Tuning a nanobody against an Erysipelothrix acetyltransferase

The surface this nanobody covers, on a GNAT family N-acetyltransferase from Erysipelothrix, has a floor of strands rich in tyrosine and glutamate, largely hydrophobic helices to one side, and acidic loops at the edges.

Target sequence: MIRYMEIPEIDQVMEIWLKCNLEVHSFVDAAFWNDNYDSVKEMMEHANIYVSVEDGVIEGFAGVMEGYYLAGIFVSNDSRNKGIGKELLDYIKTRYDELTLNVYDQNTRAQSFYKREGFVVVETHNDGPTEHTMVWPEVL

Starting nanobody: QVQLVESGGGLVQAEGSLRLSCLVSGDTLYLFYMGWYRQAPGKQREFVARINVGFLAYYADSVRGRFTISKDNSKKTLYLQMGSLQPEDTAVYYCRLNLRGDYWGQGTQVTVSS

Structure prediction before any mutation:
């Protein structure tokens, strides 16, 4: 089931956020993620957070900021390969007219997922780790 | 429409410190992908620091450990704290926001005297 996050659930969401970033973005110093934990938790207050829940357990979440910016989709390791990322994104697509995101060049799995989901690259940033800005839908 | 206004530049002695600010006005949609660039006389504009949506900061090697980029979303302001300044840091410093469009401020002069 996909719904808004409830305020008491913030710690569960933050745990998924931390574990996913430590695992997926290992090219970034692990201390960075730990040092920014509180700042990211505060940032969640400025986002619409959607959670995927099965049997009372949060299996993943996605955050949208300012009505268009997809800040991330995070699926717990124990729940991967169940299509949860696509379910979260499909739900979000029903609620927003357009989405923008950034994805690291080194994260080829996420890039492939977003491309399959109809996102297109509109900008590439090469200062620091290479990142791509992607938008949905493709608007010409 | 988005406008970027830098402030905080000036003349400072070597080993001194300076804090630059960049006030963002207009649509708030663009606060989360910003950076600082600089252009010394007779040189091309070069990257100094960037901060992404997740507050992950990246620095040019020449400033790593001396400069700190940060932002305050409630004030719509990007900061660059510059420490241990050297004459080679003398440049016009530009704020940039580039997520869904590419926006630059007019720049603020930093002059480091020996």
């Amino acid at each position: 089931m996909i719904r808004y996050m409830e305020i008491p659930e913030i710690d569960q969401v933050m745990e998924i956020w931390l574990k996913c970033n430590l695992e997926v973005h290992s090219f970034v110093d692990a201390a960075f993620w730990n040092d920014n934990y509180d700042s990211v938790k505060e940032m969640m207050e400025h986002a619409n957070i959607y959670v995927s829940v099965e049997d009372g357990v949060i299996e993943g979440f996605a955050g949208v900021m300012e009505g268009y910016y997809l800040a991330g989709i995070f699926v717990s390791n124990d729940s991967r390969n169940k299509g949860i990322g696509k379910e979260l994104l499909d739900y979000i697509k029903t609620r927003y007219d357009e989405l923008t995101l950034n994805v690291y060049d080194q994260n080829t799995r996420a890039q492939s997922f977003y491309k399959r989901e109809g996102f297109v690259v509109v900008e590439t940033h090469n200062d620091g780790p290479t990142e791509h800005t992607m938008v949905w839908p493709e608007v010409l | 429409q988005v406008q970027l206004v830098e402030s905080g530049g000036g003349l400072v002695q070597a080993e001194g410190s300076l804090r630059l600010s960049c006030l963002v006005s207009g649509d708030t949609l663009y606060l989360f992908y910003m950076g600082w660039y600089r252009q010394a006389p007779g040189k091309q504009r070069e990257f100094v620091a960037r901060i992404n949506v997740g507050f992950l900061a990246y620095y040019a090697d020449s400033v790593r450990g001396r400069f700190t980029i940060s932002k305050d979303n409630s004030k719509k302001t990007l900061y660059l704290q510059m420490g241990s300044l050297q004459p080679e840091d003398t440049a016009v410093y530009y704020c940039r926001l580039n997520l869904r469009g590419d926006y630059w401020g007019q720049g603020t002069q930093v002059t480091v005297s020996s």

Residues are numbered sequentially along each chain, not by an antibody scheme, and all changes are to the binder. Every structure and every verdict on binding is computed, not measured. The starting design is the first running best.

The first trial changes Phe32 to Leu, Asn52 to His and Arg96 to Tyr, one in each CDR, and computed binding goes down sharply. Binder Phe32 originally rests on target Met65 and Glu66, while the other two only graze the surface. The variant cannot be placed reliably, so the cause stays open.

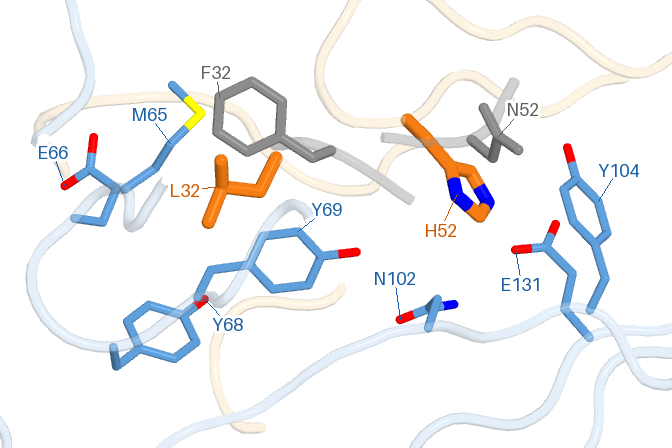
Phe32 to Leu and Asn52 to His near target Met65, Glu66 and Glu131, with old side chains gray, new ones orange and target residues blue. Only one of the repeated predictions is pictured each time, with dashes for its possible hydrogen bonds; only those that persist from model to model count as bonds in the text.

Phe32 to Leu, with Ala57 to Pro and Arg100 to Asn, is expected to hurt. Leu32 moves to target Tyr69, and Pro57 in CDR2 meets target Val28, Phe32 and Trp33. However, Asn100 in CDR3 gives up the arginine's salt bridge to target Glu98, and binder Tyr58 loses its hydrogen bond to target Tyr104. The polar losses may outweigh the new packing.

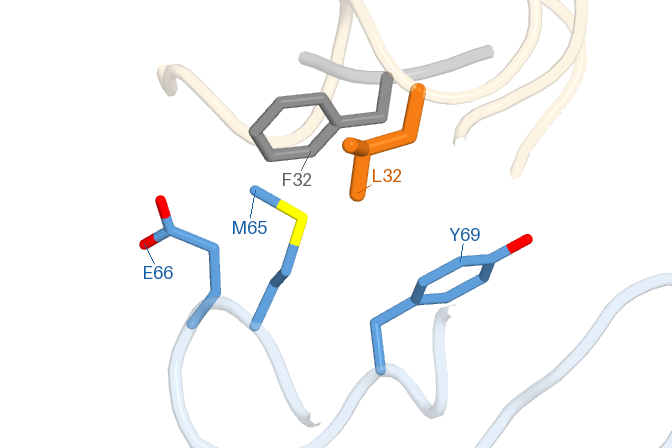
Phe32 to Leu beside target Met65, Glu66 and Tyr69.

In CDR2, Gly54 to Lys and Phe55 to Trp are predicted to diminish binding greatly. The glycine lies near target Phe32, and the phenylalanine sits on target Met43. Added bulk might crowd the loop, but there is no dependable model of the complex to show it.

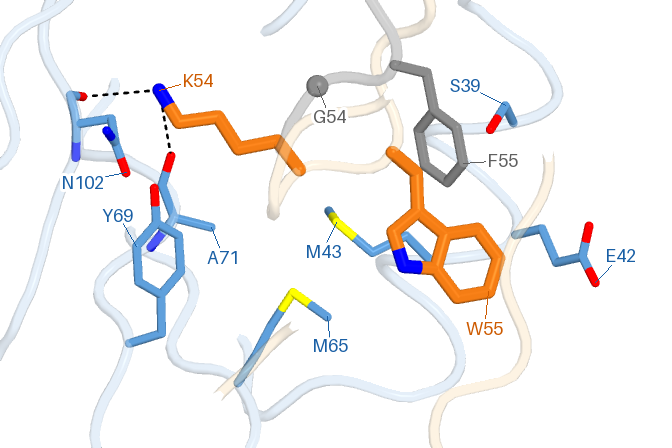
Gly54 to Lys and Phe55 to Trp near target Ser39, Met43 and Tyr69.

Phe32 to Val and Phe55 to Val leave computed binding about level. Val32 leaves target Met65 and Glu66, whereas Val55 fits against the helix at target Ser39, Val40 and Met43. Neither ring seems essential here, and the running best stands.

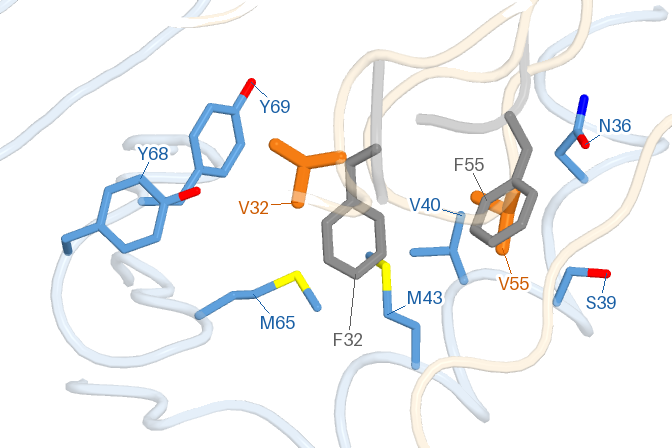
Phe32 to Val and Phe55 to Val with target Ser39, Val40, Met43 and Tyr68.

With Leu56 to Tyr, Asn98 to Thr and Leu99 to Tyr, computed binding goes down, and the placement becomes uncertain. In the running best, Leu56 of CDR2 nestles among target Val28, Phe32 and Tyr104. In CDR3, Asn98 hydrogen-bonds to target Glu123, and Leu99 lies on target Tyr69 and Thr100. Disturbing any of these could be responsible.

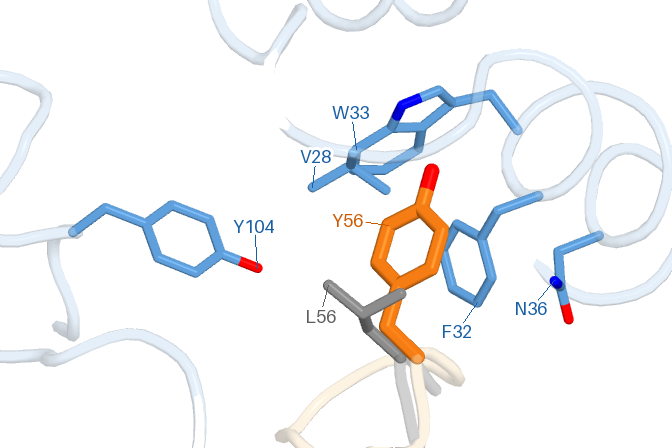
Leu56 to Tyr, laid onto the earlier pose, among target Val28, Phe32 and Tyr104.

The next trial, Thr28 to Ile, Phe32 to Met and Tyr58 to Ser, is expected neither to help nor to hurt and is set aside. Position 28 in CDR1 stays peripheral. Flexible Met32 keeps the ring's partners and adds target Tyr69, while Ser58 preserves the hydrogen bond to target Tyr104, suggesting that a hydroxyl can do much of the tyrosine's job.

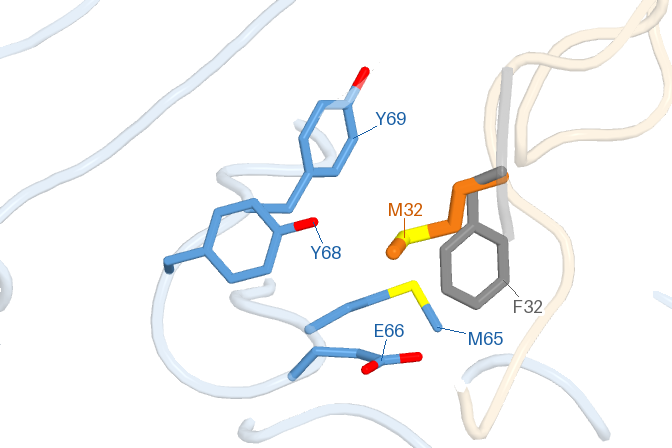
Phe32 to Met beside target Met65, Glu66 and Tyr69.

Together, Arg50 to Glu, Tyr58 to His and Arg100 to Lys are predicted to diminish binding, with no reliable pose. Arg50 in CDR2 forms a salt bridge with target Glu131 and hydrogen bonds to the backbone of target Asp127 and Pro129. Glutamate would bring negative charge to this acidic patch, a plausible cause, although the other changes also alter contacting residues.

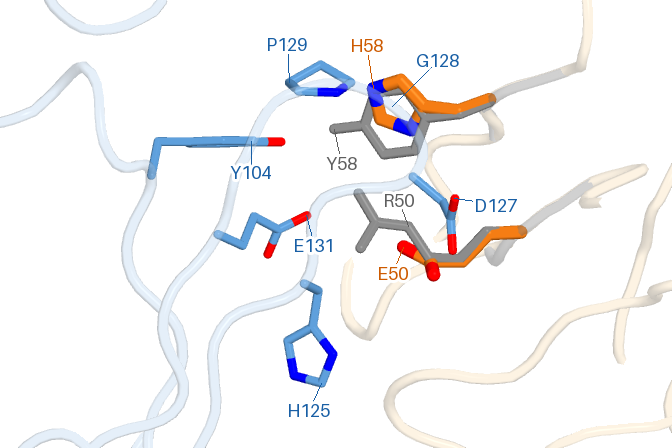
Arg50 to Glu and Tyr58 to His, laid onto the earlier pose, near target Tyr104, Asp127 and Glu131.

Computed binding goes down steeply with Leu29 to Pro, Leu56 to Thr and Arg96 to Val. Leu29 in CDR1 makes a backbone hydrogen bond to target Glu66, which proline, lacking an amide hydrogen, could disrupt. Threonine also offers the hydrophobic patch less than leucine does. Both ideas are tentative because the variant's position is unresolved.

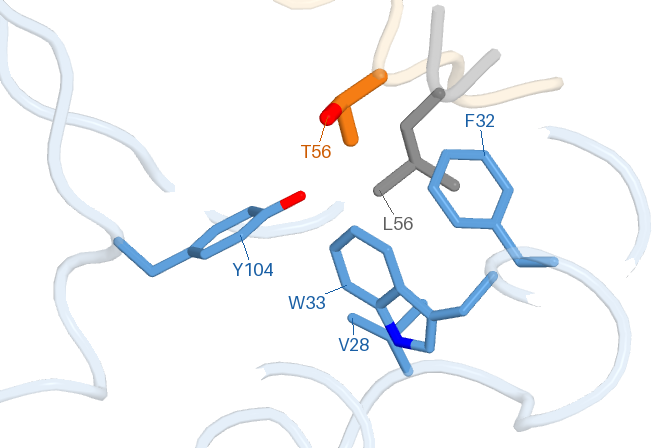
Leu56 to Thr near target Val28, Phe32, Trp33 and Tyr104.

Tyr30 to Arg, Tyr33 to Asp and Val53 to Pro are predicted to boost binding greatly, giving a new running best with a shifted pose. In CDR1, where Tyr30 only brushed target Glu66, Arg30 lies on target Tyr68 and forms a salt bridge with target Glu98. Asp33 trades the tyrosine's broader packing for a hydrogen bond to target Asn102, despite the like charge of target Glu131 nearby. Pro53 stays on target Tyr69 and may stiffen CDR2. The salt bridge is an attractive explanation, but the three changes share the credit.

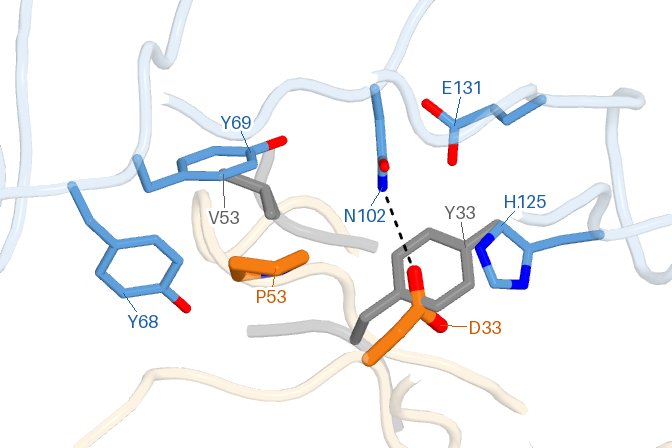
Tyr33 to Asp and Val53 to Pro with target Tyr69, Asn102, His125 and Glu131.

Adding Leu31 to Val and Asn52 to Asp is expected to help, and both are carried forward. Val31 in CDR1 keeps the backbone hydrogen bond to target Tyr68. Asp52 sits close to target Glu131, an unfavorable pairing, and binder Asp33 loses its bond to target Asn102. The gain may be indirect, since binder Phe32 now also reaches target Val122, Thr133 and Val135.

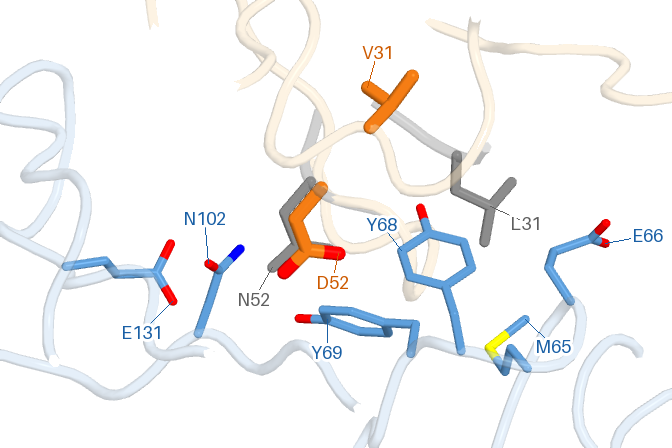
Leu31 to Val and Asn52 to Asp near target Tyr68, Asn102 and Glu131.

Arg30 to Phe, Asp33 to Ser and Asp52 to Asn send computed binding far down. Phe30 holds neither of the arginine's partners, target Tyr68 and Glu98, and binder Phe32 slips off target Thr100, Val122 and Thr133. Ser33 hydrogen-bonds to target Asn102 and Asn52 removes a like-charge pairing, but these apparently cannot compensate.

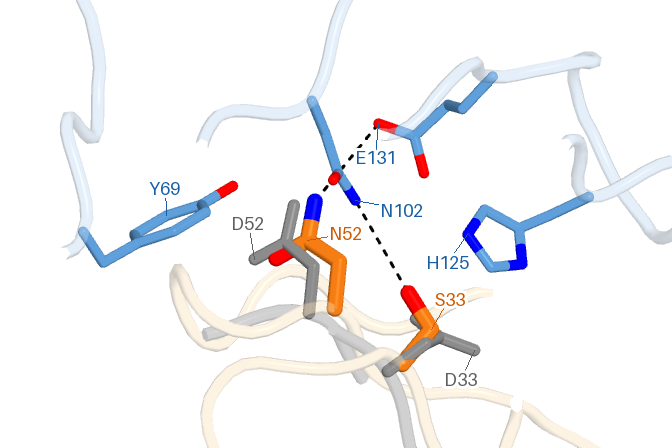
Asp33 to Ser and Asp52 to Asn near target Asn102, His125 and Glu131.

Little changes in computed binding with Phe32 to Tyr, Phe55 to Gly and Asn98 to Arg, so the running best stays. Tyr32 retains much of the strand packing and gains a backbone hydrogen bond to target Asn102. Gly55 gives up packing on target Met43 and Met65, and Arg98 hydrogen-bonds to target His125 instead of Glu123. Gains and losses may cancel.

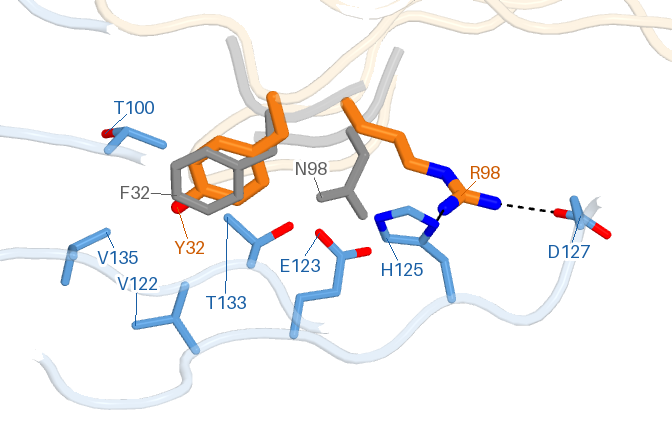
Phe32 to Tyr and Asn98 to Arg with target Thr100, Val122, Glu123 and His125.

Phe55 to Tyr, Tyr58 to Val and Asn98 to Lys are expected to hurt badly. Tyr55 keeps both target methionines, and Lys98 forms a salt bridge with target Glu123. The likelier culprit is Val58, which has no hydroxyl for target Tyr104 and also loses the packing on target Phe32 and Pro129.

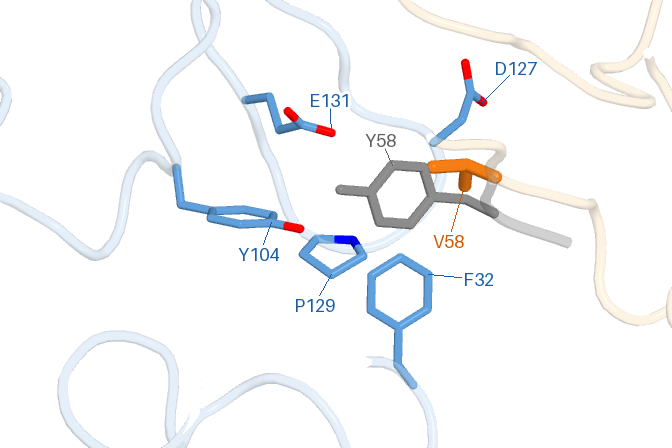
Tyr58 to Val near target Phe32, Tyr104, Asp127 and Pro129.

For Asp52 to Thr, Phe55 to Trp and Gly101 to Tyr, computed binding holds roughly steady, and none is kept. Thr52 removes the like charge near target Glu131, and Trp55 spreads onto target Glu42 and His46, with a backbone hydrogen bond to target Ser39. Tyr101 in CDR3 finds no lasting partner, and binder Asn98 loses its bond to target Glu123. Tryptophan can thus fit at 55, at least in this setting.

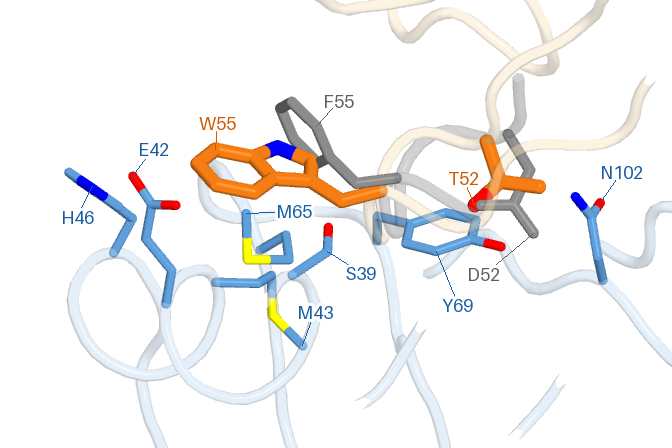
Asp52 to Thr and Phe55 to Trp with target Ser39, Glu42, Met43 and His46.

Computed binding goes up with Thr28 to Val, Asn98 to Arg and Leu99 to Ser, and this becomes the running best. Positions 28 and 99 make little contact before or after. Arg98 turns the hydrogen bond with target Glu123 into a salt bridge and also bonds to target His125 and Thr133, while binder Phe32 gains a backbone bond to target Asn102. The same arginine lacked this bridge in an earlier, level trial, so its value probably depends on its surroundings.

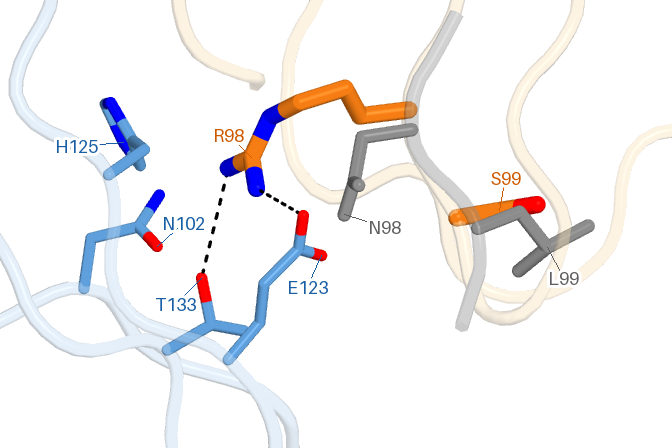
Asn98 to Arg and Leu99 to Ser with target Glu123, His125 and Thr133.

Arg50 to Glu, Leu56 to Trp and Arg98 to Lys are predicted to diminish binding severely, and no trustworthy pose emerges. Both arginines anchor polar networks around target glutamates, and Leu56 rests on target Phe32 and Asn36. Charge reversal, crowding and lysine's smaller capacity for hydrogen bonding could all contribute.

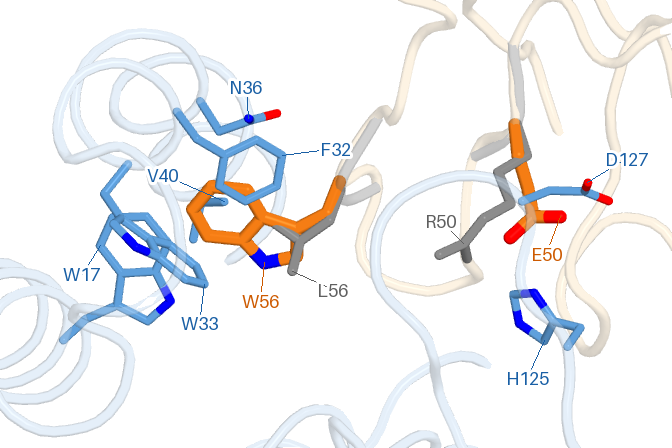
Arg50 to Glu and Leu56 to Trp, laid onto the earlier pose, near target Phe32, Asn36 and Asp127.

Phe32 to Leu, Asp33 to Asn and Leu56 to Met are expected to hurt considerably. Leu32 keeps target Thr100 and Thr133 but loses Val122, Glu123 and the bond to Asn102. Asn33 remains marginal, Met56 lets go of target Asn36, and binder Arg50 and Arg98 stop packing on target His125. The fit seems to loosen in several places.

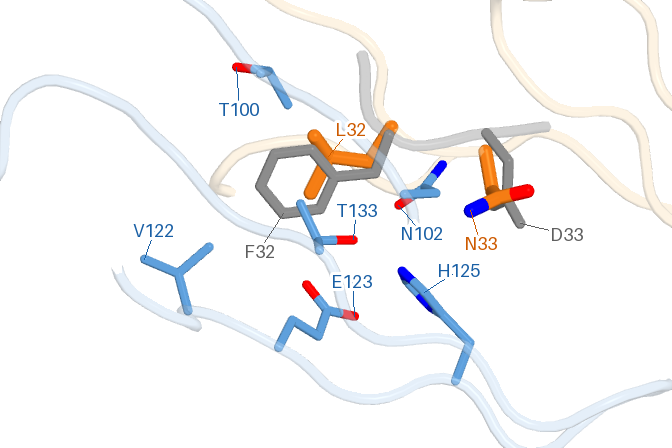
Phe32 to Leu and Asp33 to Asn with target Thr100, Asn102, Val122 and His125.

The best design overall carries Thr28 to Val, Tyr30 to Arg, Leu31 to Val, Tyr33 to Asp, Asn52 to Asp, Val53 to Pro, Asn98 to Arg and Leu99 to Ser. Its interface is confidently modelled, and its predicted binding far exceeds that of the start.

Final sequence: QVQLVESGGGLVQAEGSLRLSCLVSGDVLRVFDMGWYRQAPGKQREFVARIDPGFLAYYADSVRGRFTISKDNSKKTLYLQMGSLQPEDTAVYYCRLRSRGDYWGQGTQVTVSS

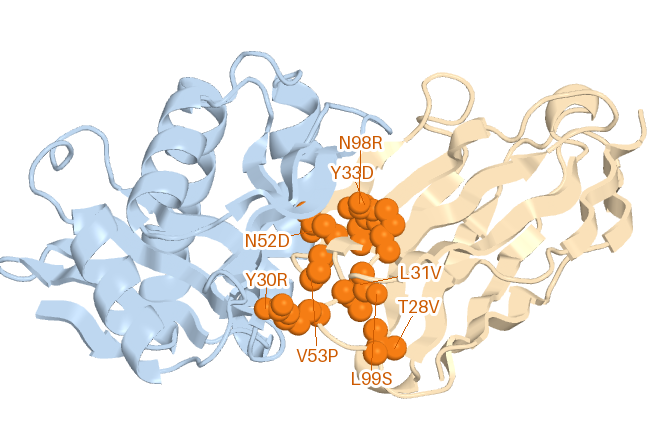
The final complex, with the target pale blue, the binder pale orange and side chains that differ from the start as orange spheres.

The predictions favor a binder that answers this target's acids with arginine: position 30 for target Glu98, 50 for Glu131, 96 for Asp127 and 98 for Glu123. Between these anchors, they favor an aromatic ring at binder position 32 on the strands, leucine at 56 against target Phe32, and a hydroxyl at 58 for target Tyr104. Position 55, over the target's methionines, accepts a range of sizes. Choices to avoid are glutamate at 50, leucine at 32, lysine at 98, and replacing Arg30, Leu56 or Arg96. Each appears only in designs with weaker computed binding, though always alongside other changes.